# Fitting a minibinder to a Knr4/Smi1-like domain

A surface that mixes aromatic rings with charged and polar groups poses a chemical dilemma: a binder must cover the nonpolar parts without stripping water from polar neighbours that it cannot compensate. The site considered here, on a Knr4/Smi1-like domain-containing protein from Mycobacteriaceae, presented such a mixture across its helices, strands and loops. All structures and binding effects described below were computed, and none was measured.

Target sequence: MDAVGSEAAARLAGLGTVAIGRGLTDDEFVRIEHEFGFEFADDHRAFLAAGLPVGGTWPNWRDDARRTLATRLRLPVDGILFAVEWRQFWHDAWGPRPARMKDALRSASYQLARVPQMVPVYSHHYLPAGRGACGHPVLSIYQADIEPAGADLLDYVDRQFAPGPTPRRSAAPTVEFWSDLSVPTGRPRA

Starting binder, 63 residues: DDELLKAIKFLALFIEFADGKEYTVEIDDHTVHAWRDDDGNVHLEVRDDDGNIILKITIVKEQ

This is the structural model for those sequences.
Amino acid sequence: MDAVGSEAAARLAGLGTVAIGRGLTDDEFVRIEHEFGFEFADDHRAFLAAGLPVGGTWPNWRDDARRTLATRLRLPVDGILFAVEWRQFWHDAWGPRPARMKDALRSASYQLARVPQMVPVYSHHYLPAGRGACGHPVLSIYQADIEPAGADLLDYVDRQFAPGPTPRRSAAPTVEFWSDLSVPTGRPRA
Amino acid sequence: DDELLKAIKFLALFIEFADGKEYTVEIDDHTVHAWRDDDGNVHLEVRDDDGNIILKITIVKEQ
Repeated sequence: MDAVGSEAAARLAGLGTVAIGRGLTDDEFVRIEHEFGFEFADDHRAFLAAGLPVGGTWPNWRDDARRTLATRLRLPVDGILFAVEWRQFWHDAWGPRPARMKDALRSASYQLARVPQMVPVYSHHYLPAGRGACGHPVLSIYQADIEPAGADLLDYVDRQFAPGPTPRRSAAPTVEFWSDLSVPTGRPRA
Repeated sequence: DDELLKAIKFLALFIEFADGKEYTVEIDDHTVHAWRDDDGNVHLEVRDDDGNIILKITIVKEQ
């Protein structure tokens, strides 16, 4: 059991402000991971095994419709594609932007098929998928507006849900592609 | 108009899952302002070049 995930779950429960159901069982994890084609990071899995937060914009991995969960899993990529179409977004690593919008969207879609799967924690805040992964930052992903929401899952729970100021944490490991798009608070408007 | 409506539908979907977010984007010389209220309903207002609201949409969240 991952200590970061377990501590984050205990911290959230101790605040008493979020409705928390029984944690996901091993069989439920197998079903979810098979159905959606990803594996939870170890800390995220431990968090959900300790208790399942419900209500608001918490993903309900037990009771939400398959279509709703699939939509949330696609939103990080679909948000980038929206930004390509409507916000003049183009990632420097993708080479020259094609002149025609159809070609730009097709090229961006090809590139985005290869990025790490981001898995919703709460709202528009995500952890990367991958068995064995632990300690990655929780990223706020809002179309192409990406920034750290917590240095790890425990820090995220404190920053997002606990009252009062949260001490700064050391830099966390990066997330391929997604962290490359992350900019400091107050980035210039485009 | 059909492209504007498609963009508005996607924006509404994205806002549905983003707690506390508010978004303003320009689409075809229109300004689209979208937000989610405390009840989970999504609101979109489309304004023309003069700032007049030409379309208001409210999507009621079913829970």

The binder met the target through its first helix, the following loop and its first strand. Each round made changes to the best design so far and was judged against it.

## The first helix and the adjoining loop

In the first round, I15A/F17Q underperformed the starting design in silico and was discarded. The binder's F17 had rested against the target's T68, R72 and L75, while I15 only grazed target Y142. The variant could not be placed reliably, so its contacts were unknown. Loss of the aromatic ring was a plausible cause, although the two changes were not separated.

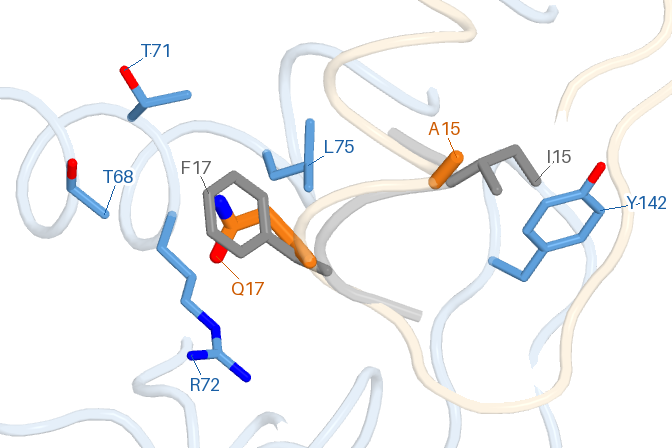
F17Q and I15A near target T68, T71, R72, L75 and Y142, with old side chains in gray, new ones in orange and target residues in blue. In every panel, a dashed line is a polar contact in that particular model; only those that persist from model to model count as bonds in the text.

F10N/D19Y was predicted to diminish binding greatly and was also dropped. Binder F10 had covered target D78, G79 and F82, and binder D19 had hydrogen-bonded to target Y122 and, through a backbone interaction, S123. No dependable bound arrangement emerged. Either the lost nonpolar surface or the replacement of a small carboxylate by a bulky ring could have been responsible.

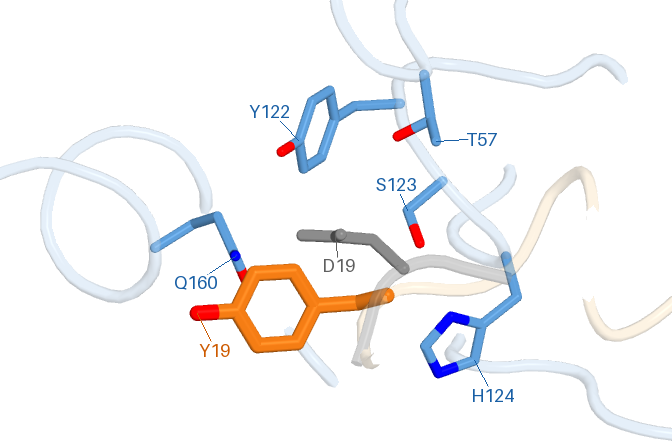
D19Y beside target T57, Y122, S123 and H124.

## From the loop into the first strand

K21E left the modelled interaction essentially unchanged, so the starting design stayed. Lysine and glutamate both lay against the target's H124, suggesting that the sign of the charge mattered little at this loop position.

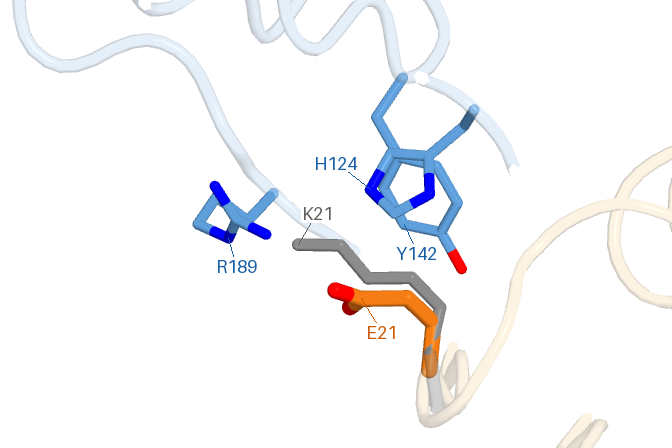
K21E with target H124, Y142 and R189.

With K21I/Y23V the modelled interaction became stronger, and this variant became the best design so far. Binder I21 kept the contact with target H124. On the strand, V23 still touched target Y142 but gave up the tyrosine's hydrogen bonds to target R87 and Q143, while binder V25 gained contact with target F82. Better nonpolar packing may have outweighed the lost bonds, but neither change could be credited alone.

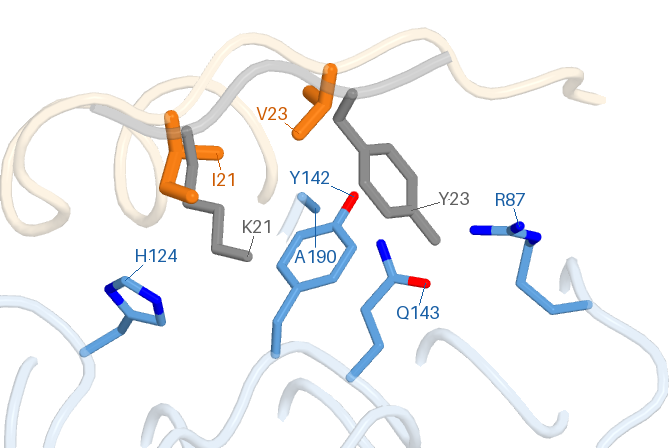
Y23V and K21I among target R87, H124, Y142 and Q143.

## Helix, loop and strand at the polar groups

F14Q was predicted to boost binding and was carried forward. In the preceding design, this helix phenylalanine had contacted only the target's Y142. Glutamine preserved that contact and also reached target Q143, forming a hydrogen bond. An amide can both donate and accept such bonds, so it probably suited this partly polar spot better than a hydrocarbon ring.

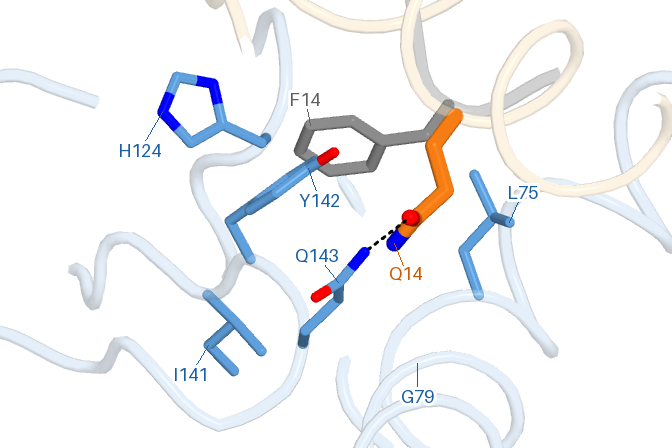
F14Q with target L75, H124, Y142 and Q143.

The next round, F17W/V23E, outperformed its parent in silico and became the best design so far. Binder W17 retained the contacts with target T68, R72 and L75, extended to T57, and formed a hydrogen bond between its backbone and that of target H124. Binder E23 made a salt bridge to target R87 and hydrogen bonds to Y142 and Q143. In the loop, binder D19 gained a hydrogen bond to target T57 and shifted its packing from Y122 to S123. Both the larger ring and the charge pair offered explanations, which this round alone could not distinguish.

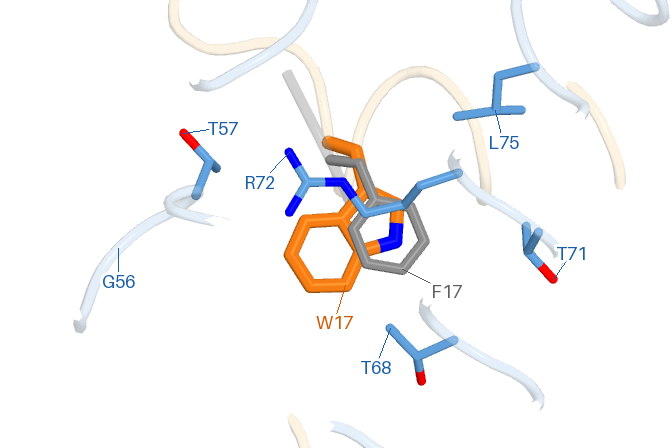
F17W beside target T57, T68, R72 and L75.

W17F/D19E made no appreciable difference to predicted binding and was not adopted. Phenylalanine lost the contact with target T57 but kept the backbone bond to H124. Binder E19 maintained the aspartate's hydrogen bonds and added one to the backbone of target T57. The changes might each have been neutral, or might have cancelled.

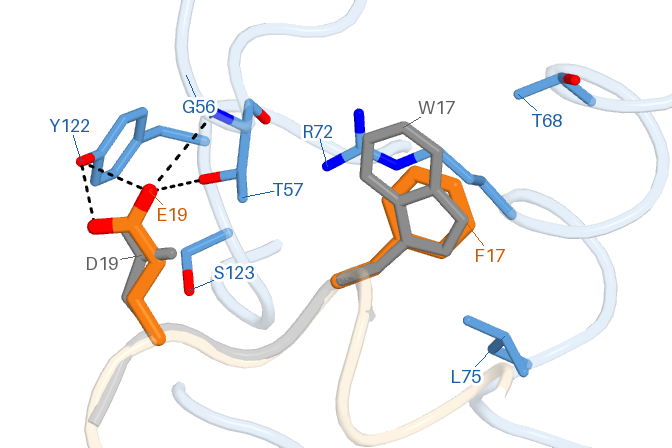
W17F and D19E with target T57, T68, R72, L75, Y122 and S123.

Alone, D19E also performed on a par with the best design so far in silico, and aspartate was retained. The longer side chain preserved the hydrogen bonding to target T57, Y122 and S123 and leaned against Y122, while binder I15 came into contact with target Y142. This part of the target apparently accepted a carboxylate at either length.

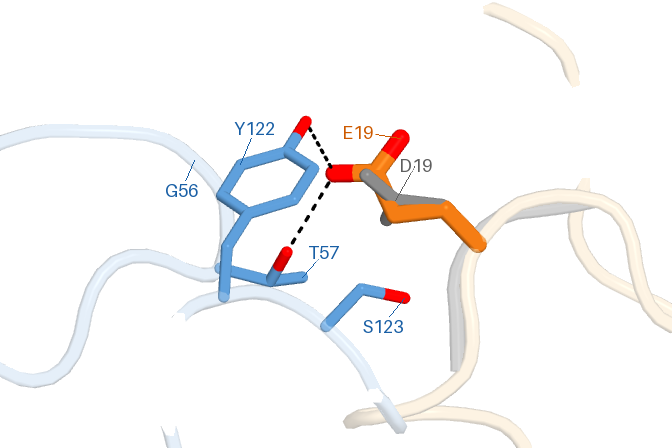
D19E near target G56, T57, Y122 and S123.

## The aromatic patch at target F82 and W86

V25K made the modelled interaction much weaker and was rejected. The strand valine had nestled against the target's F82 and R87. Lysine lost the F82 contact and brought a positive charge close to that of R87, and the neighbouring binder T24 lost its backbone hydrogen bond to the same arginine. Repulsion and lost nonpolar packing probably acted together.

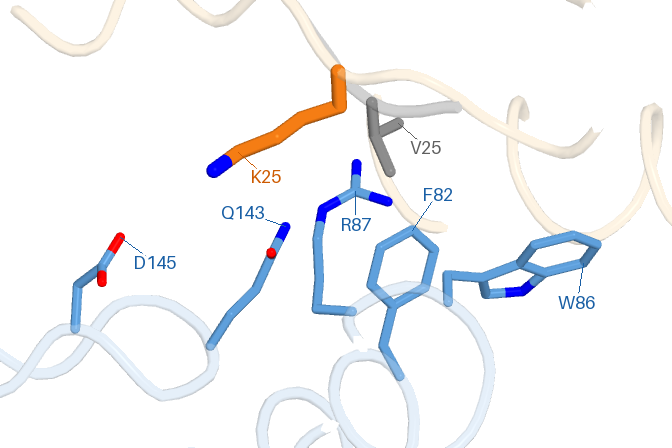
V25K with target F82, W86, R87 and Q143.

A7I/D19E underperformed in silico and was set aside. The helix alanine had only brushed target F82 and W86, whereas isoleucine pressed against both; meanwhile, binder V25 lost contact with target R87. Binder E19 kept the loop's hydrogen bonds. Because D19E alone had been neutral, A7I was the likelier cause, perhaps because its branched bulk disturbed the seating of the strand.

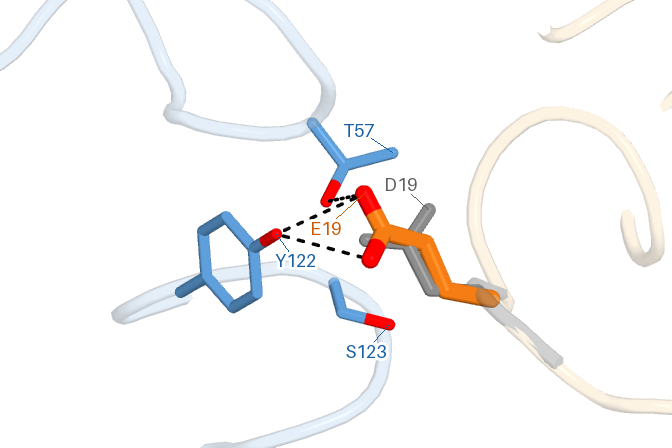
D19E beside target T57, Y122 and S123.

## The end of the helix and positions on the strands

Predicted binding held steady with W17F alone, and tryptophan stayed in place. The smaller ring gave up target T57 but still covered T68, R72 and L75, and the backbone bond to target H124 survived. This reversal helped to resolve the earlier F17W/V23E result: since tryptophan was dispensable, the gain most likely came from the glutamate at binder position 23.

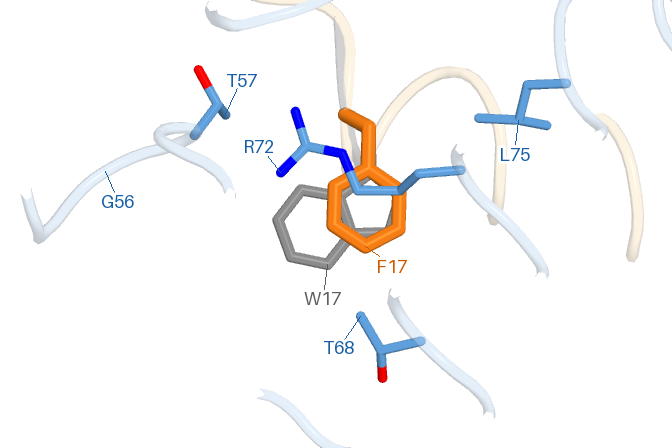
W17F with target G56, T57, T68, R72 and L75.

W17F/H30K likewise matched the best design so far in silico, without replacing it. Phenylalanine behaved as it had alone. Binder position 30, on the second strand, made no consistent contact with the target as either histidine or lysine, which fitted the lack of an effect.

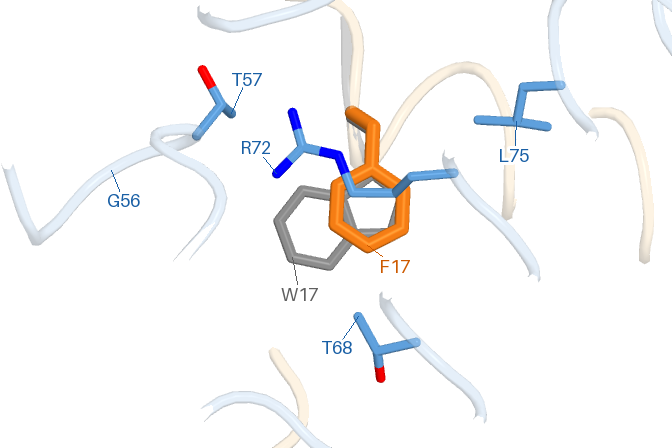
W17F near target T57, T68, R72 and L75.

For W17F/T24S, the modelled interaction was again about as strong as before, and neither change was kept. Binder F17 made its familiar contacts, and S24 preserved the backbone hydrogen bond with target R87. That bond evidently did not need the methyl group of threonine.

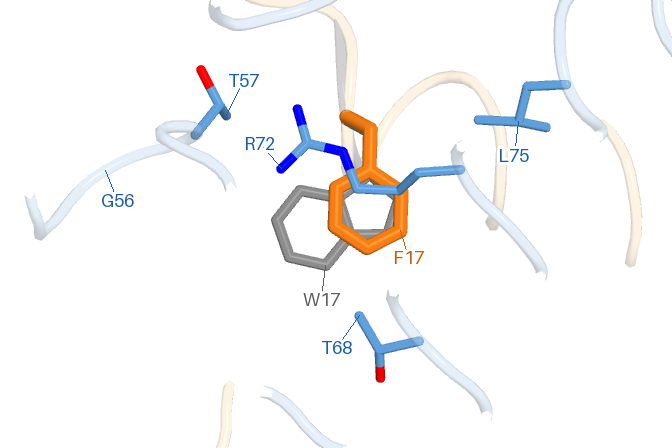
W17F alongside target T57, T68, R72 and L75.

## Nonpolar side chains across the interface

A18L/I27R was predicted to diminish binding sharply and was discarded. Binder L18 touched target H124 and Y142, as alanine had, and binder R27 stayed against target W86 while adding a salt bridge to E85. However, binder W17 lost its contacts with target T57 and L75 and its backbone bond to H124. Leucine may have displaced the end of the helix, or arginine may have been a poor substitute for a nonpolar side chain. Whichever applied, the new salt bridge did not compensate.

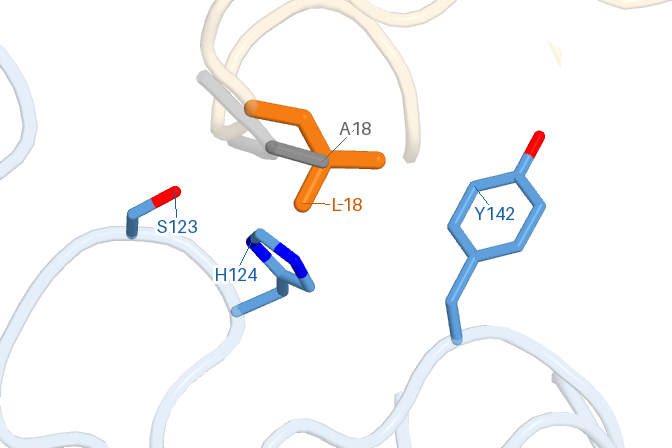
A18L with target S123, H124 and Y142.

I21V had little effect on predicted binding, so isoleucine remained. Both side chains lay against the target's H124 and Y142, suggesting that the extra carbon of isoleucine contributed little.

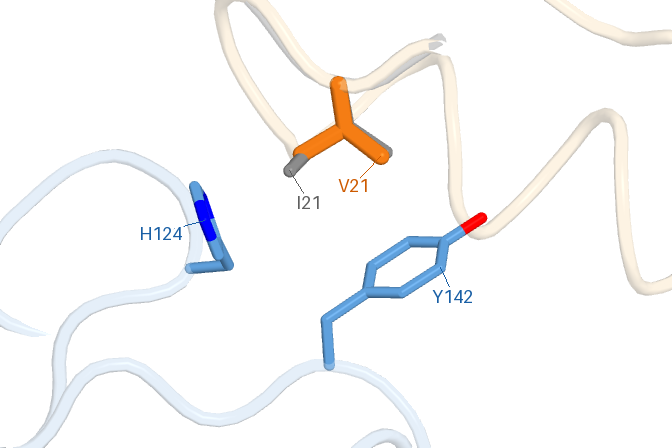
I21V beside target H124 and Y142.

L11Y underperformed by a wide margin in silico and was not retained. Tyrosine still met the target's F82, but binder E23 lost its hydrogen bond to target Q143, binder T24 its backbone bond to target R87, and binder D19 its packing against target S123. The larger, hydroxyl-bearing ring probably fitted poorly and shifted the strand and loop. New contacts from binder A7 and I15 did not offset these losses.

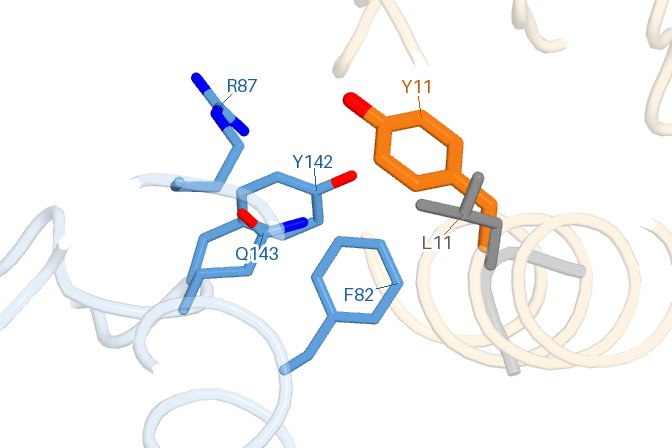
L11Y among target F82, R87, Y142 and Q143.

## The assembled interface

The best design overall came from the F17W/V23E round and carried F14Q/F17W/K21I/Y23E relative to the start. It was predicted to bind far more strongly than the starting design, and its interface was modelled with confidence.

Final sequence: DDELLKAIKFLALQIEWADGIEETVEIDDHTVHAWRDDDGNVHLEVRDDDGNIILKITIVKEQ

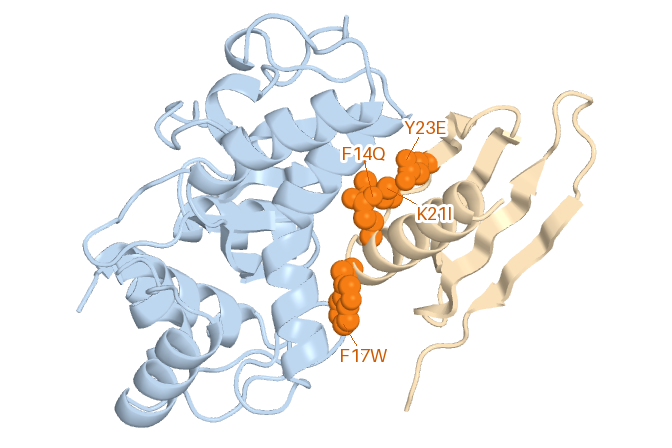
The whole final complex, with the target in pale blue, the binder in pale orange and side chains that differ from the start as orange spheres.

The predictions favored nonpolar cover over the target's helical surface. Binder F10, L11 and V25 gathered around target F82, binder I27 met target W86, and an aromatic ring at binder position 17 lay across target T68, R72 and L75. Phenylalanine and tryptophan served about equally there. The case for F10, I27 and a ring at position 17 was less direct than that for L11 and V25, because each was removed only alongside another change.

Polar side chains were favored where the target offered partners: glutamine at binder position 14 for target Q143, and glutamate at position 23 for target R87, Y142 and Q143. Either aspartate or glutamate at binder position 19 suited target T57 and Y122. Binder position 21 accepted isoleucine or valine, and positions 24 and 30 tolerated the substitutions tried.

The predictions disfavored a positive charge at binder position 25, beside target R87, and tyrosine at position 11. Added bulk at position 7 was probably harmful too, and leucine at 18 combined with arginine at 27 was strongly disfavored. On this target, a new contact was no guarantee of stronger predicted binding, particularly when existing contacts were lost elsewhere.